Covering a Helical Patch and a Chain End: A Nanobody on CHCHD7

The surface in question is a patch on a small helical protein, coiled-coil-helix-coiled-coil-helix domain-containing protein 7 (CHCHD7) from Polyphaga. Residues from several helical stretches form it, together with the last residues of the chain. The binder is a nanobody, a single antibody domain that meets its target mainly through three loops, CDR1, CDR2 and CDR3. Structures and outcomes here are all computed from models of the two proteins together; nothing was measured, and whether any of these designs binds is unknown. Residues are numbered sequentially along each chain shown.

Target sequence: MKNKDAETLNPCLKEQEQTYKCFHENNFDKDACQLHIENYKTCKAFWNSVRSDRRRKGIYPLLPPVEEREHIKKEYLQAK

Starting binder sequence: EVQLVESGGGLVQAGGSLRLSCVASGIDRLSPQVAWYRQPPGNERDWVATILILMTFDADSVKGRFTVSRDNAKNTLYLQMNSLEPEDTATYYCWDKKGKIWGQGTLVTVSS

Co-folded model of the target and the binder:
């Protein structure tokens, strides 16, 4: 069965779509949508750091499966 | 110099709602990663929810009931607490990752 939908390949699909939605609602005004742009960039940076860490540890696949992503986000973003 | 001040706590009946606020001063903007924790009476401080920019993450015990949000114009972090239960009774703290600082806490008591 398929495991190759857009969400599988792009862990930041929701954040990307929220950014495009903001642009659509604001006549493509970059300044009005700056927080969403930052959010999308931060999401991409987060998952890139996860990929790098997993490569260093020899854990594959480098991009975790969709069902593990919420758990992994919580692990990497906990305080302390 | 940076200070976090929580407010909005109080006594509420089970099933009720409260909205907590955490106002940051001494900085131009809340840090990208801020969180809520709580300390039930006689217990250790437990993680509740985190917001990273706009991305939110919740403890399983509060999922679907609590919503974390931010308002950067007011340098304020919010926690909307719905469907409160006695087990939610605790002192609630906000935490700023960049400064590694805690607020003073606001007490939430949920009665039966």
């Amino acid at each position: 069965m398929k495991n190759k939908d857009a969400e599988t390949l792009n862990p930041c699909l929701k954040e990307q779509e929220q950014t495009y939605k903001c642009f659509h609602e604001n006549n493509f005004d970059k300044d009005a949508c700056q927080l969403h742009i930052e959010n999308y960039k931060t999401c991409k940076a987060f998952w890139n750091s996860v990929r790098s860490d997993r490569r260093r540890k020899g854990i594959y696949p480098l991009l975790p499966p969709v069902e593990e992503r919420e758990h992994i986000k919580k692990e990497y973003l906990q305080a302390k | 110099e940076v200070q976090l001040v929580e407010s909005g706590g109080g006594l509420v009946q089970a099933g009720g709602s409260l909205r907590l606020s955490c106002v940051a001063s001494g900085i131009d903007r809340l840090s990208p990663q801020v969180a809520w924790y709580r300390q039930p009476p006689g217990n250790e401080r437990d993680w509740v929810a985190t917001i990273l920019i706009l991305m939110t993450f919740d403890a399983d015990s509060v999922k679907g009931r609590f919503t974390v949000s931010r308002d950067n114009a007011k340098n304020t972090l919010y926690l909307q607490m719905n469907s409160l239960e006695p087990e939610d009774t605790a002192t609630y703290y906000c935490w700023d990752k960049k400064g590694k600082i805690w607020g003073q806490g606001t007490l939430v008591t949920v009665s039966s």

The patch mixes greasy and charged character. On the target, L35, T42, C43 and L77 offer places to pack, E15, E38 and E70 are acidic, K73 and K74 are basic, and A79 and K80 close the chain. In the starting model, the binder's CDR2 does most of the covering: L52, I53, L54, M55 and F57 all pack against the helices. Around them, Q33 and Y37 hydrogen-bond to the target's backbone at L77 and A79, D60 forms a salt bridge with K74, W47 packs on K74, and W95 of CDR3 packs on A79.

Each candidate below changes one or two binder residues in the working design, meaning the best design so far, and is compared with it.

1. The first candidate carries two substitutions, R29H in CDR1 and T56I in CDR2. It scores above the starting design and becomes the working design. R29 only grazes the target's E38, and H29 has no lasting contact at all; residue 56 lacks one both before and after. The contacts therefore do not explain the predicted gain, and it cannot be assigned to either substitution.

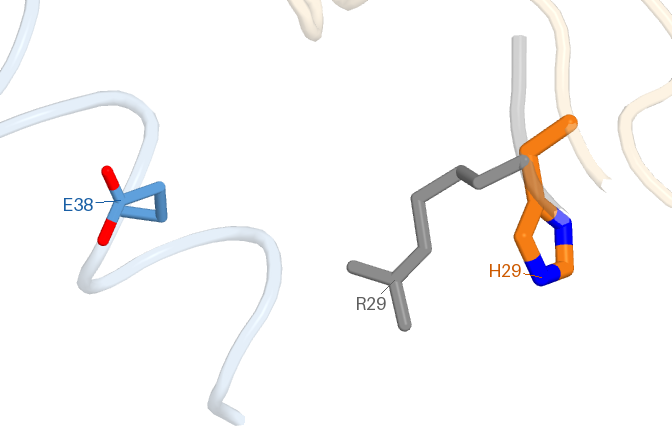
R29H on the binder near E38 of the target, with the old side chain in gray, the new one in orange and target residues in blue. The close-ups each come from a single predicted structure, whose polar contacts are dashed; the description keeps to bonds found in a majority of the models.

2. Next come L52G and M55G, both in CDR2. The modelled interaction gets much weaker, and the working design stays as it was. L52 packs on T42, while M55 packs on E15, N39, T42 and C43; with both changed, the model finds no dependable placement for the binder. Glycine has no side chain to fill either space, which probably contributes, though the pair does not show which loss matters more.

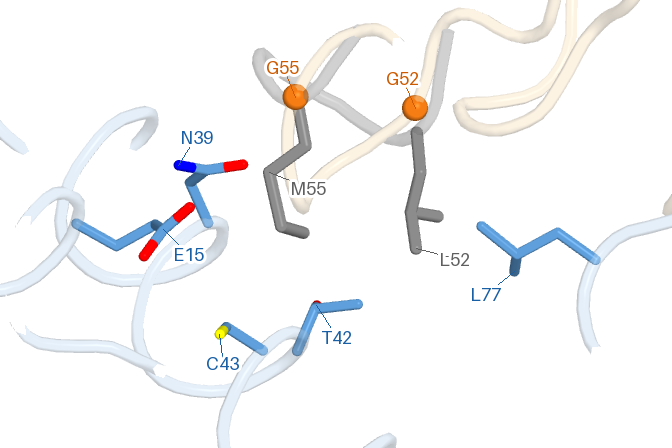
L52G and M55G, laid onto the earlier design's pose, with E15, N39, T42, C43 and L77 of the target.

3. This candidate combines M55G with F57Y, again in CDR2. It falls far behind in the prediction and is set aside. M55 has the contacts just described, and F57 packs on K73 and L77; neither set survives in a trustworthy model. Losing the methionine side chain removes bulk, whereas tyrosine keeps the aromatic ring and adds a polar hydroxyl. The two effects cannot be told apart here.

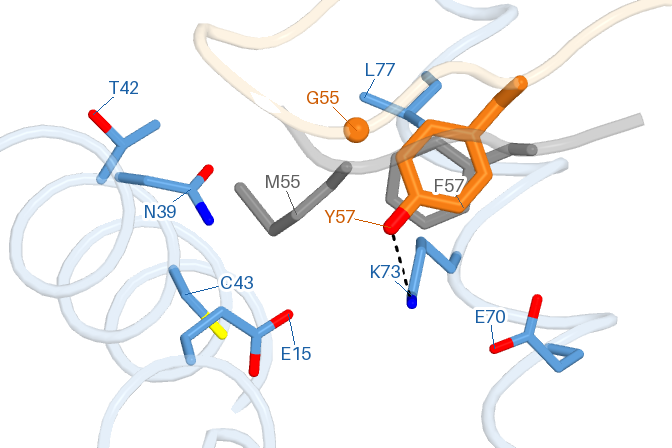
M55G and F57Y, with E15, N39, T42, C43, E70, K73 and L77 of the target.

4. I53Y and L54Q are made together in the middle of CDR2. The modelled interface deteriorates severely, so the working design is kept. I53 packs on L35, E38, N39 and T42. L54 packs on L35, H36 and N39, and its backbone also hydrogen-bonds to N39. The candidate has no reliable binding arrangement in which to look for replacements. A larger aromatic residue and a polar one may both suit this packed area poorly, but their shares remain unknown.

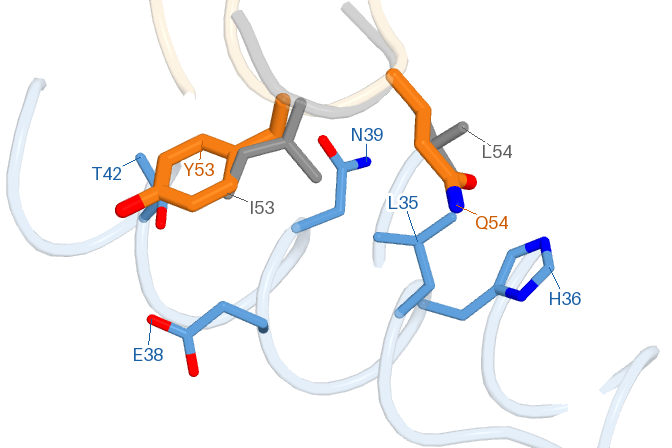
I53Y and L54Q, laid onto the earlier design's pose, with L35, H36, E38, N39 and T42 of the target.

5. M55T is paired with A59W, near the end of CDR2. The candidate scores far below the working design, which carries on unchanged. Threonine is shorter and more polar than the methionine that packs on E15, N39, T42 and C43. A59, by contrast, has only a marginal contact with K74, and tryptophan is much bulkier. Either change could plausibly upset the fit; the model gives no settled complex from which to decide.

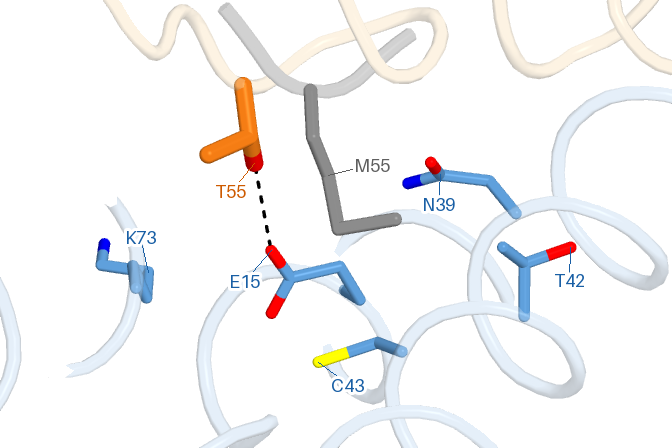
M55T on the binder, with E15, N39, T42, C43 and K73 of the target.

6. L54I is a single substitution that leaves the side chain nonpolar and the same size. Even so, it is predicted to diminish binding greatly, and the working design does not move. The leucine's packing on L35, H36 and N39 and its backbone hydrogen bond to N39 are no longer seen in a credible pose. Since greasiness and size are conserved, the likely issue is shape: isoleucine branches at a different point.

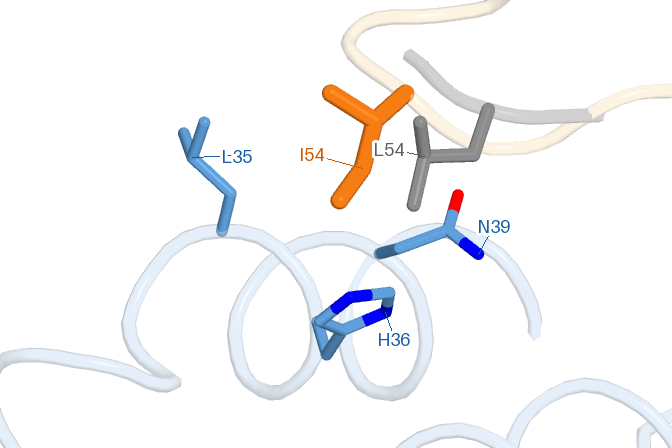
L54I on the binder, with L35, H36 and N39 of the target.

7. L54K puts a long, positively charged side chain at the same position. The candidate comes out far behind, and leucine is retained. Once more the contacts with L35, H36 and N39 have no reliable successor. A charge is an awkward replacement for a packed leucine, but it cannot be the whole story, because uncharged isoleucine fares badly too. The shared feature is the loss of leucine's particular shape.

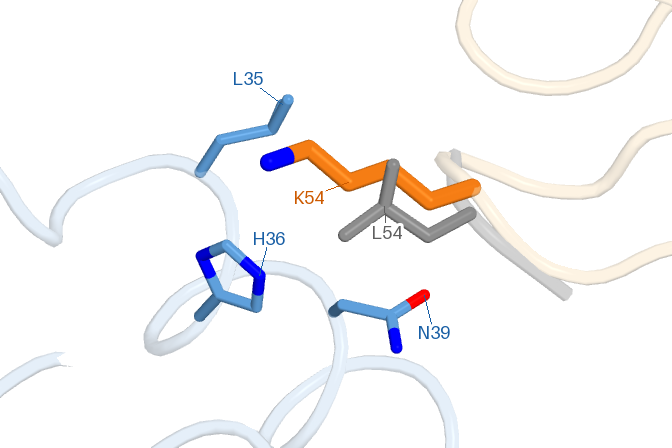
L54K, laid onto the earlier design's pose, with L35, H36 and N39 of the target.

8. T50G and I53N alter the start and the middle of CDR2. The modelled interaction becomes far weaker, and neither substitution is adopted. T50 makes only slight contact with L77, while I53 packs broadly on L35, E38, N39 and T42. Asparagine is polar and so a doubtful stand-in for isoleucine's greasy surface. That is a possible reason, not an isolated one, since residue 50 changes as well and the binder's placement is uncertain.

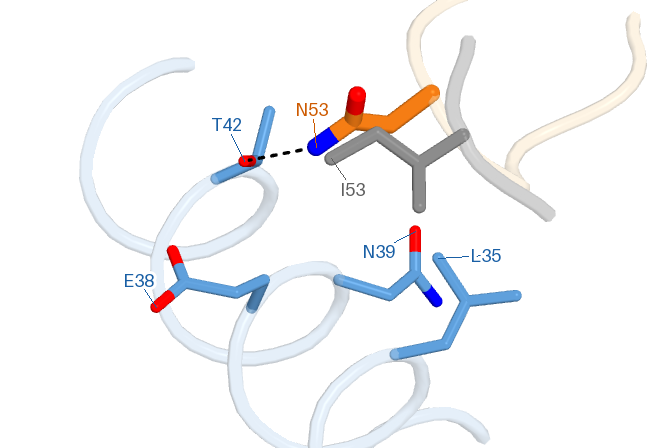
I53N on the binder, with L35, E38, N39 and T42 of the target.

9. I53V in CDR2 is joined by W95R in CDR3. Prediction puts this candidate about level with the working design, which is therefore retained. V53 keeps all of isoleucine's packing partners: L35, E38, N39 and T42. At the chain end more changes: W95 packs on A79, but R95 has just a fleeting contact with K80, and Y37 and W102 lose their contacts with A79. Why those losses cost so little overall is not clear from the contacts.

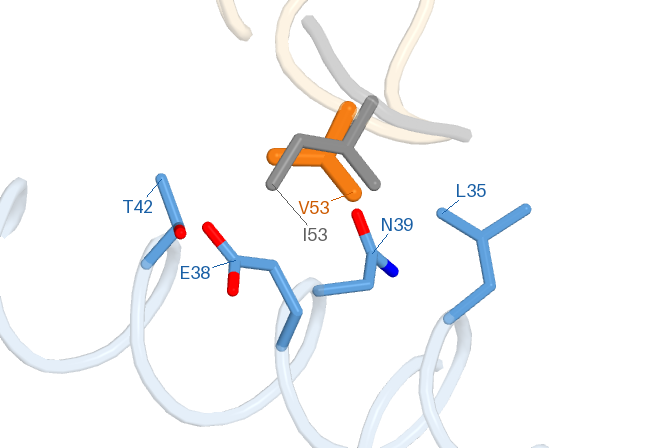
I53V on the binder, with L35, E38, N39 and T42 of the target.

10. L54D places a short, negatively charged side chain where leucine sits. The predicted binding drops steeply, and the working design remains in place. No convincing pose preserves the packing on L35, H36 and N39 or the backbone hydrogen bond to N39. Aspartate is smaller than leucine and strongly polar, so it is poorly equipped to pack here. As with the other replacements at this position, leucine's shape is missing.

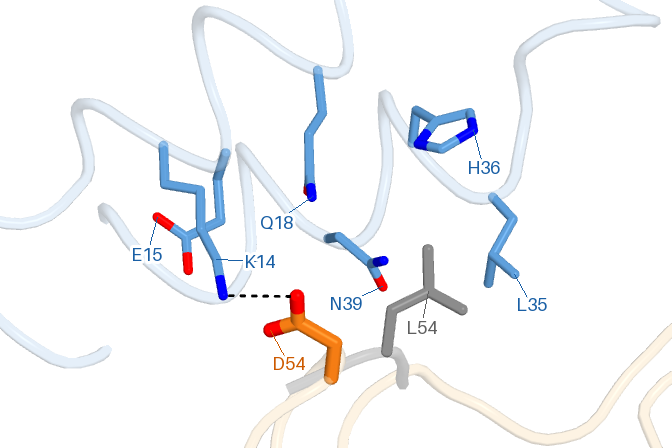
L54D on the binder, with K14, E15, Q18, L35, H36 and N39 of the target.

11. I53L exchanges one nonpolar side chain for another of equal size. The candidate scores about the same as the working design and is not carried forward. L53 still packs on E38, N39 and T42, though the contact with L35 goes. The likely reading is that this position accepts some variation in greasy shape, consistent with the close result for valine, although that substitution was tested alongside another.

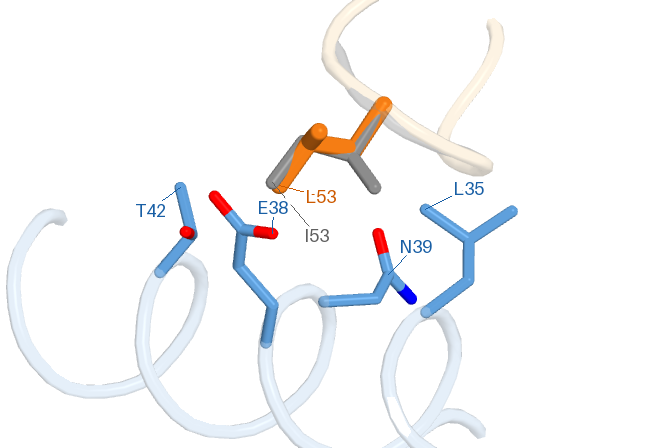
I53L on the binder, with L35, E38, N39 and T42 of the target.

12. T50P changes the first residue of this CDR2 stretch on its own. It is predicted to diminish binding drastically, leaving the working design as before. T50 has only a faint contact with L77, too little to account for such a fall. Proline restricts the backbone and lacks threonine's hydroxyl, so a disturbed loop is one possible cause, but the model offers no dependable pose that would confirm it.

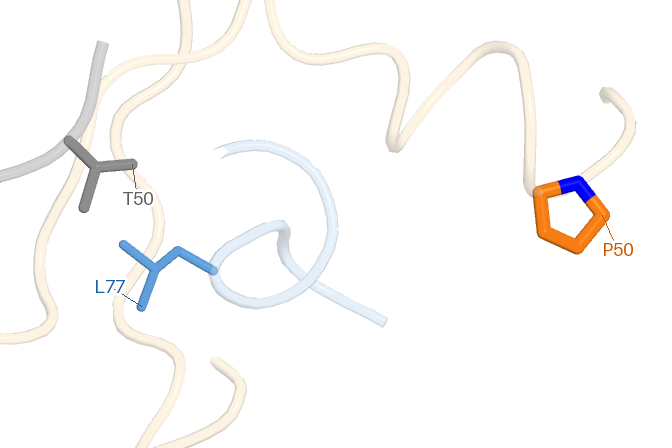
T50P, laid onto the earlier design's pose, with L77 of the target.

13. F57Y is now tried without a partner. The candidate scores below the working design, a plain loss but not a collapse, and F57 stays. Tyrosine packs on K73 and L77 just as phenylalanine does, so the listed contacts do not explain the drop. The added hydroxyl may be unwelcome at this packed position. With the earlier pair in mind, F57Y alone is harmful, but less so than F57Y together with M55G.

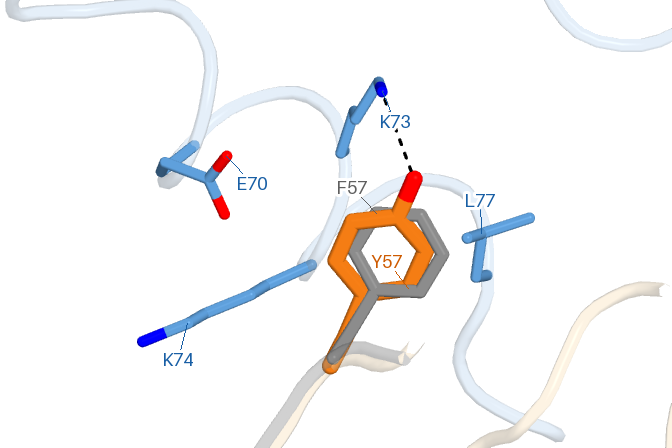
F57Y on the binder, with E70, K73, K74 and L77 of the target.

14. F57V replaces the aromatic ring with a small, branched, nonpolar side chain. The modelled interface improves, and V57 enters the working design. It packs on K73 and L77 as before and also on K74. Nearby, T50 gains a hydrogen bond to the backbone of L77, while Y37 trades its hydrogen bond and packing at A79 for a hydrogen bond to the backbone of Q78 and packing on K80. M55 loses N39. A smaller nonpolar group probably lets the surroundings settle better.

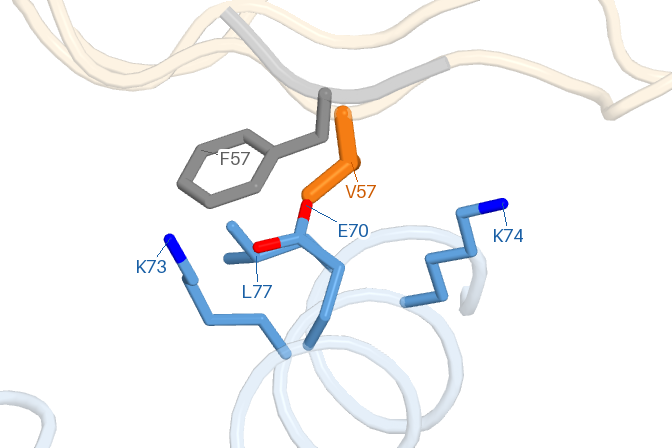
F57V on the binder, with E70, K73, K74 and L77 of the target.

15. H29G in CDR1 and D58A in CDR2 are introduced together. This candidate comes out ahead in the prediction, and both substitutions are kept. Residue 29 has no steady target contact in either form. At 58, a backbone hydrogen bond to K74 disappears, leaving alanine with only a glancing contact there. On contacts alone that looks like a loss, so the gain is unexplained, and neither substitution can claim it.

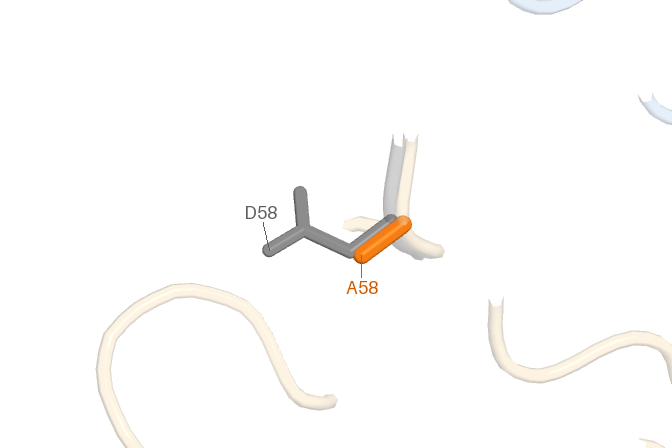
D58A on the binder, with no target residue close enough to be drawn.

16. L52M and L54A both alter packed leucines in CDR2. The modelled interaction gets far weaker, and the working design keeps its leucines. L52 packs on T42 and L77; L54 packs on L35 and N39 and hydrogen-bonds to N39 through its backbone. No reliable pose remains. Alanine is too small to fill leucine's space, and 54 has already proved sensitive on its own, but the share due to L52M is unknown.

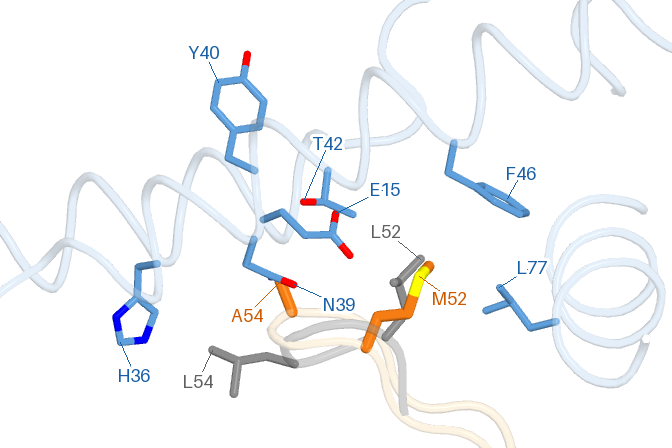
L52M and L54A, laid onto the earlier design's pose, with E15, H36, N39, Y40, T42, F46 and L77 of the target.

17. S31P is a single substitution in CDR1. It makes little difference to the predicted score, and S31 is retained. Neither serine nor proline touches the target steadily. Elsewhere the hydrogen bonds rearrange: K97 gains one to the backbone of K80, while Q33 loses its bond to L77 and Y37 its bond to Q78. These gains and losses may roughly offset one another.

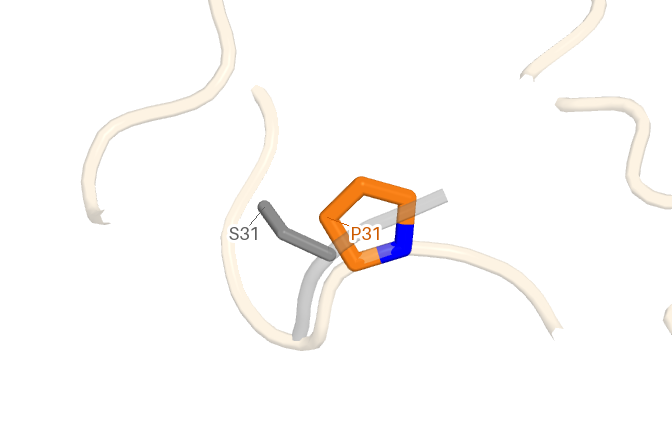
S31P on the binder, with no target residue close enough to be drawn.

18. M55G returns, this time with K97F in CDR3. The candidate scores far below the working design, and neither substitution is taken up. M55 packs on E15, T42 and C43, and the side chain of K97 hydrogen-bonds to the backbone of A79. Glycine cannot supply the former packing, and phenylalanine has no polar group for the latter bond. Both losses are plausible contributors, but they are not separated, and the pose is unreliable.

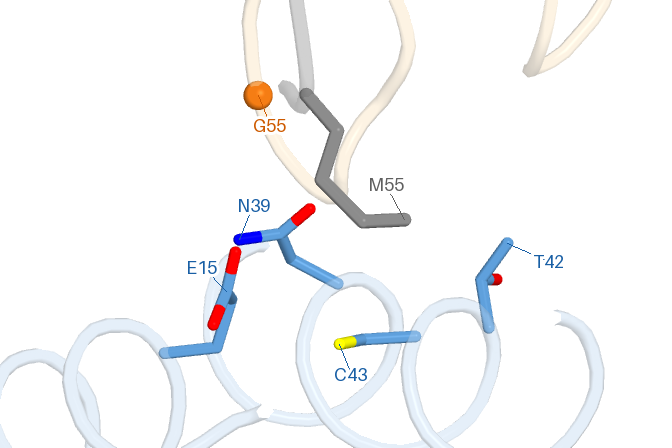
M55G on the binder, with E15, N39, T42 and C43 of the target.

The best design overall is the one formed at the fifteenth candidate. It differs from the start by R29G, T56I, F57V and D58A, and is predicted to bind far better than the start, with a confidently modelled interface.

Final binder sequence: EVQLVESGGGLVQAGGSLRLSCVASGIDGLSPQVAWYRQPPGNERDWVATILILMIVAADSVKGRFTVSRDNAKNTLYLQMNSLEPEDTATYYCWDKKGKIWGQGTLVTVSS

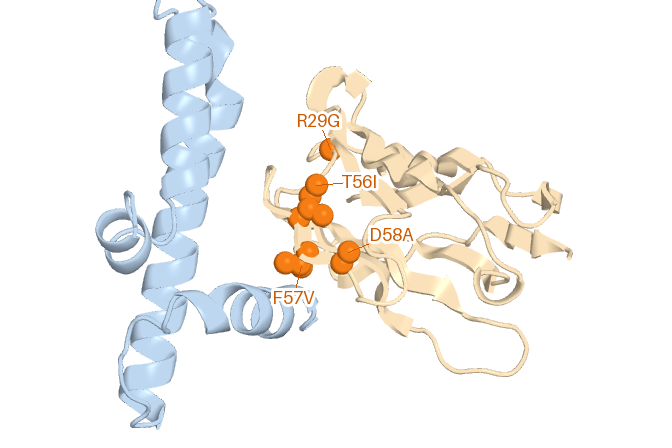
The whole final complex, with the target in pale blue, the binder in pale orange and the side chains that differ from the start as orange spheres.

What this target wants from a binder, as far as the predictions go, is a well-fitted, mostly nonpolar CDR2. Position 54 is the clearest case: leucine packs on L35 and N39, and isoleucine, lysine and aspartate each fail badly there alone. Position 53 is more forgiving. Leucine holds level with isoleucine, and valine does so in a pair, whereas tyrosine and asparagine appear only in pairs that fail. At 57 the predictions favor small, nonpolar valine over phenylalanine, and phenylalanine over tyrosine, beside K73, K74 and L77.

Methionine at 55 is worth keeping for its packing on E15, T42 and C43. Glycine and threonine there always accompany heavy losses, though never in isolation. L52, which packs on T42 and L77, carries the same caution. Threonine suits position 50, where it hydrogen-bonds to the backbone of L77 in the final model; proline is strongly disfavored, and glycine is tested only in a failing pair.

Around this core, Q33 and Y37 reach the target's backbone with polar side chains, D60 pairs its negative charge with K74, and W47 packs nearby. These are sensible to preserve, but none was varied. At the chain end, W95 and W102 pack on K80 and K97 bonds to A79; the evidence on changing W95 or K97 comes only from pairs. The nearness of K63 to K74, two like charges, is a possible weakness that remains untested.

Positions 29, 56 and 58 can change with a predicted benefit in the combinations tried, for reasons the contacts leave open. The predictions thus favor protecting the CDR2 packing first, avoiding polar or poorly shaped replacements within it, and exploring more freely where the binder hardly meets the target.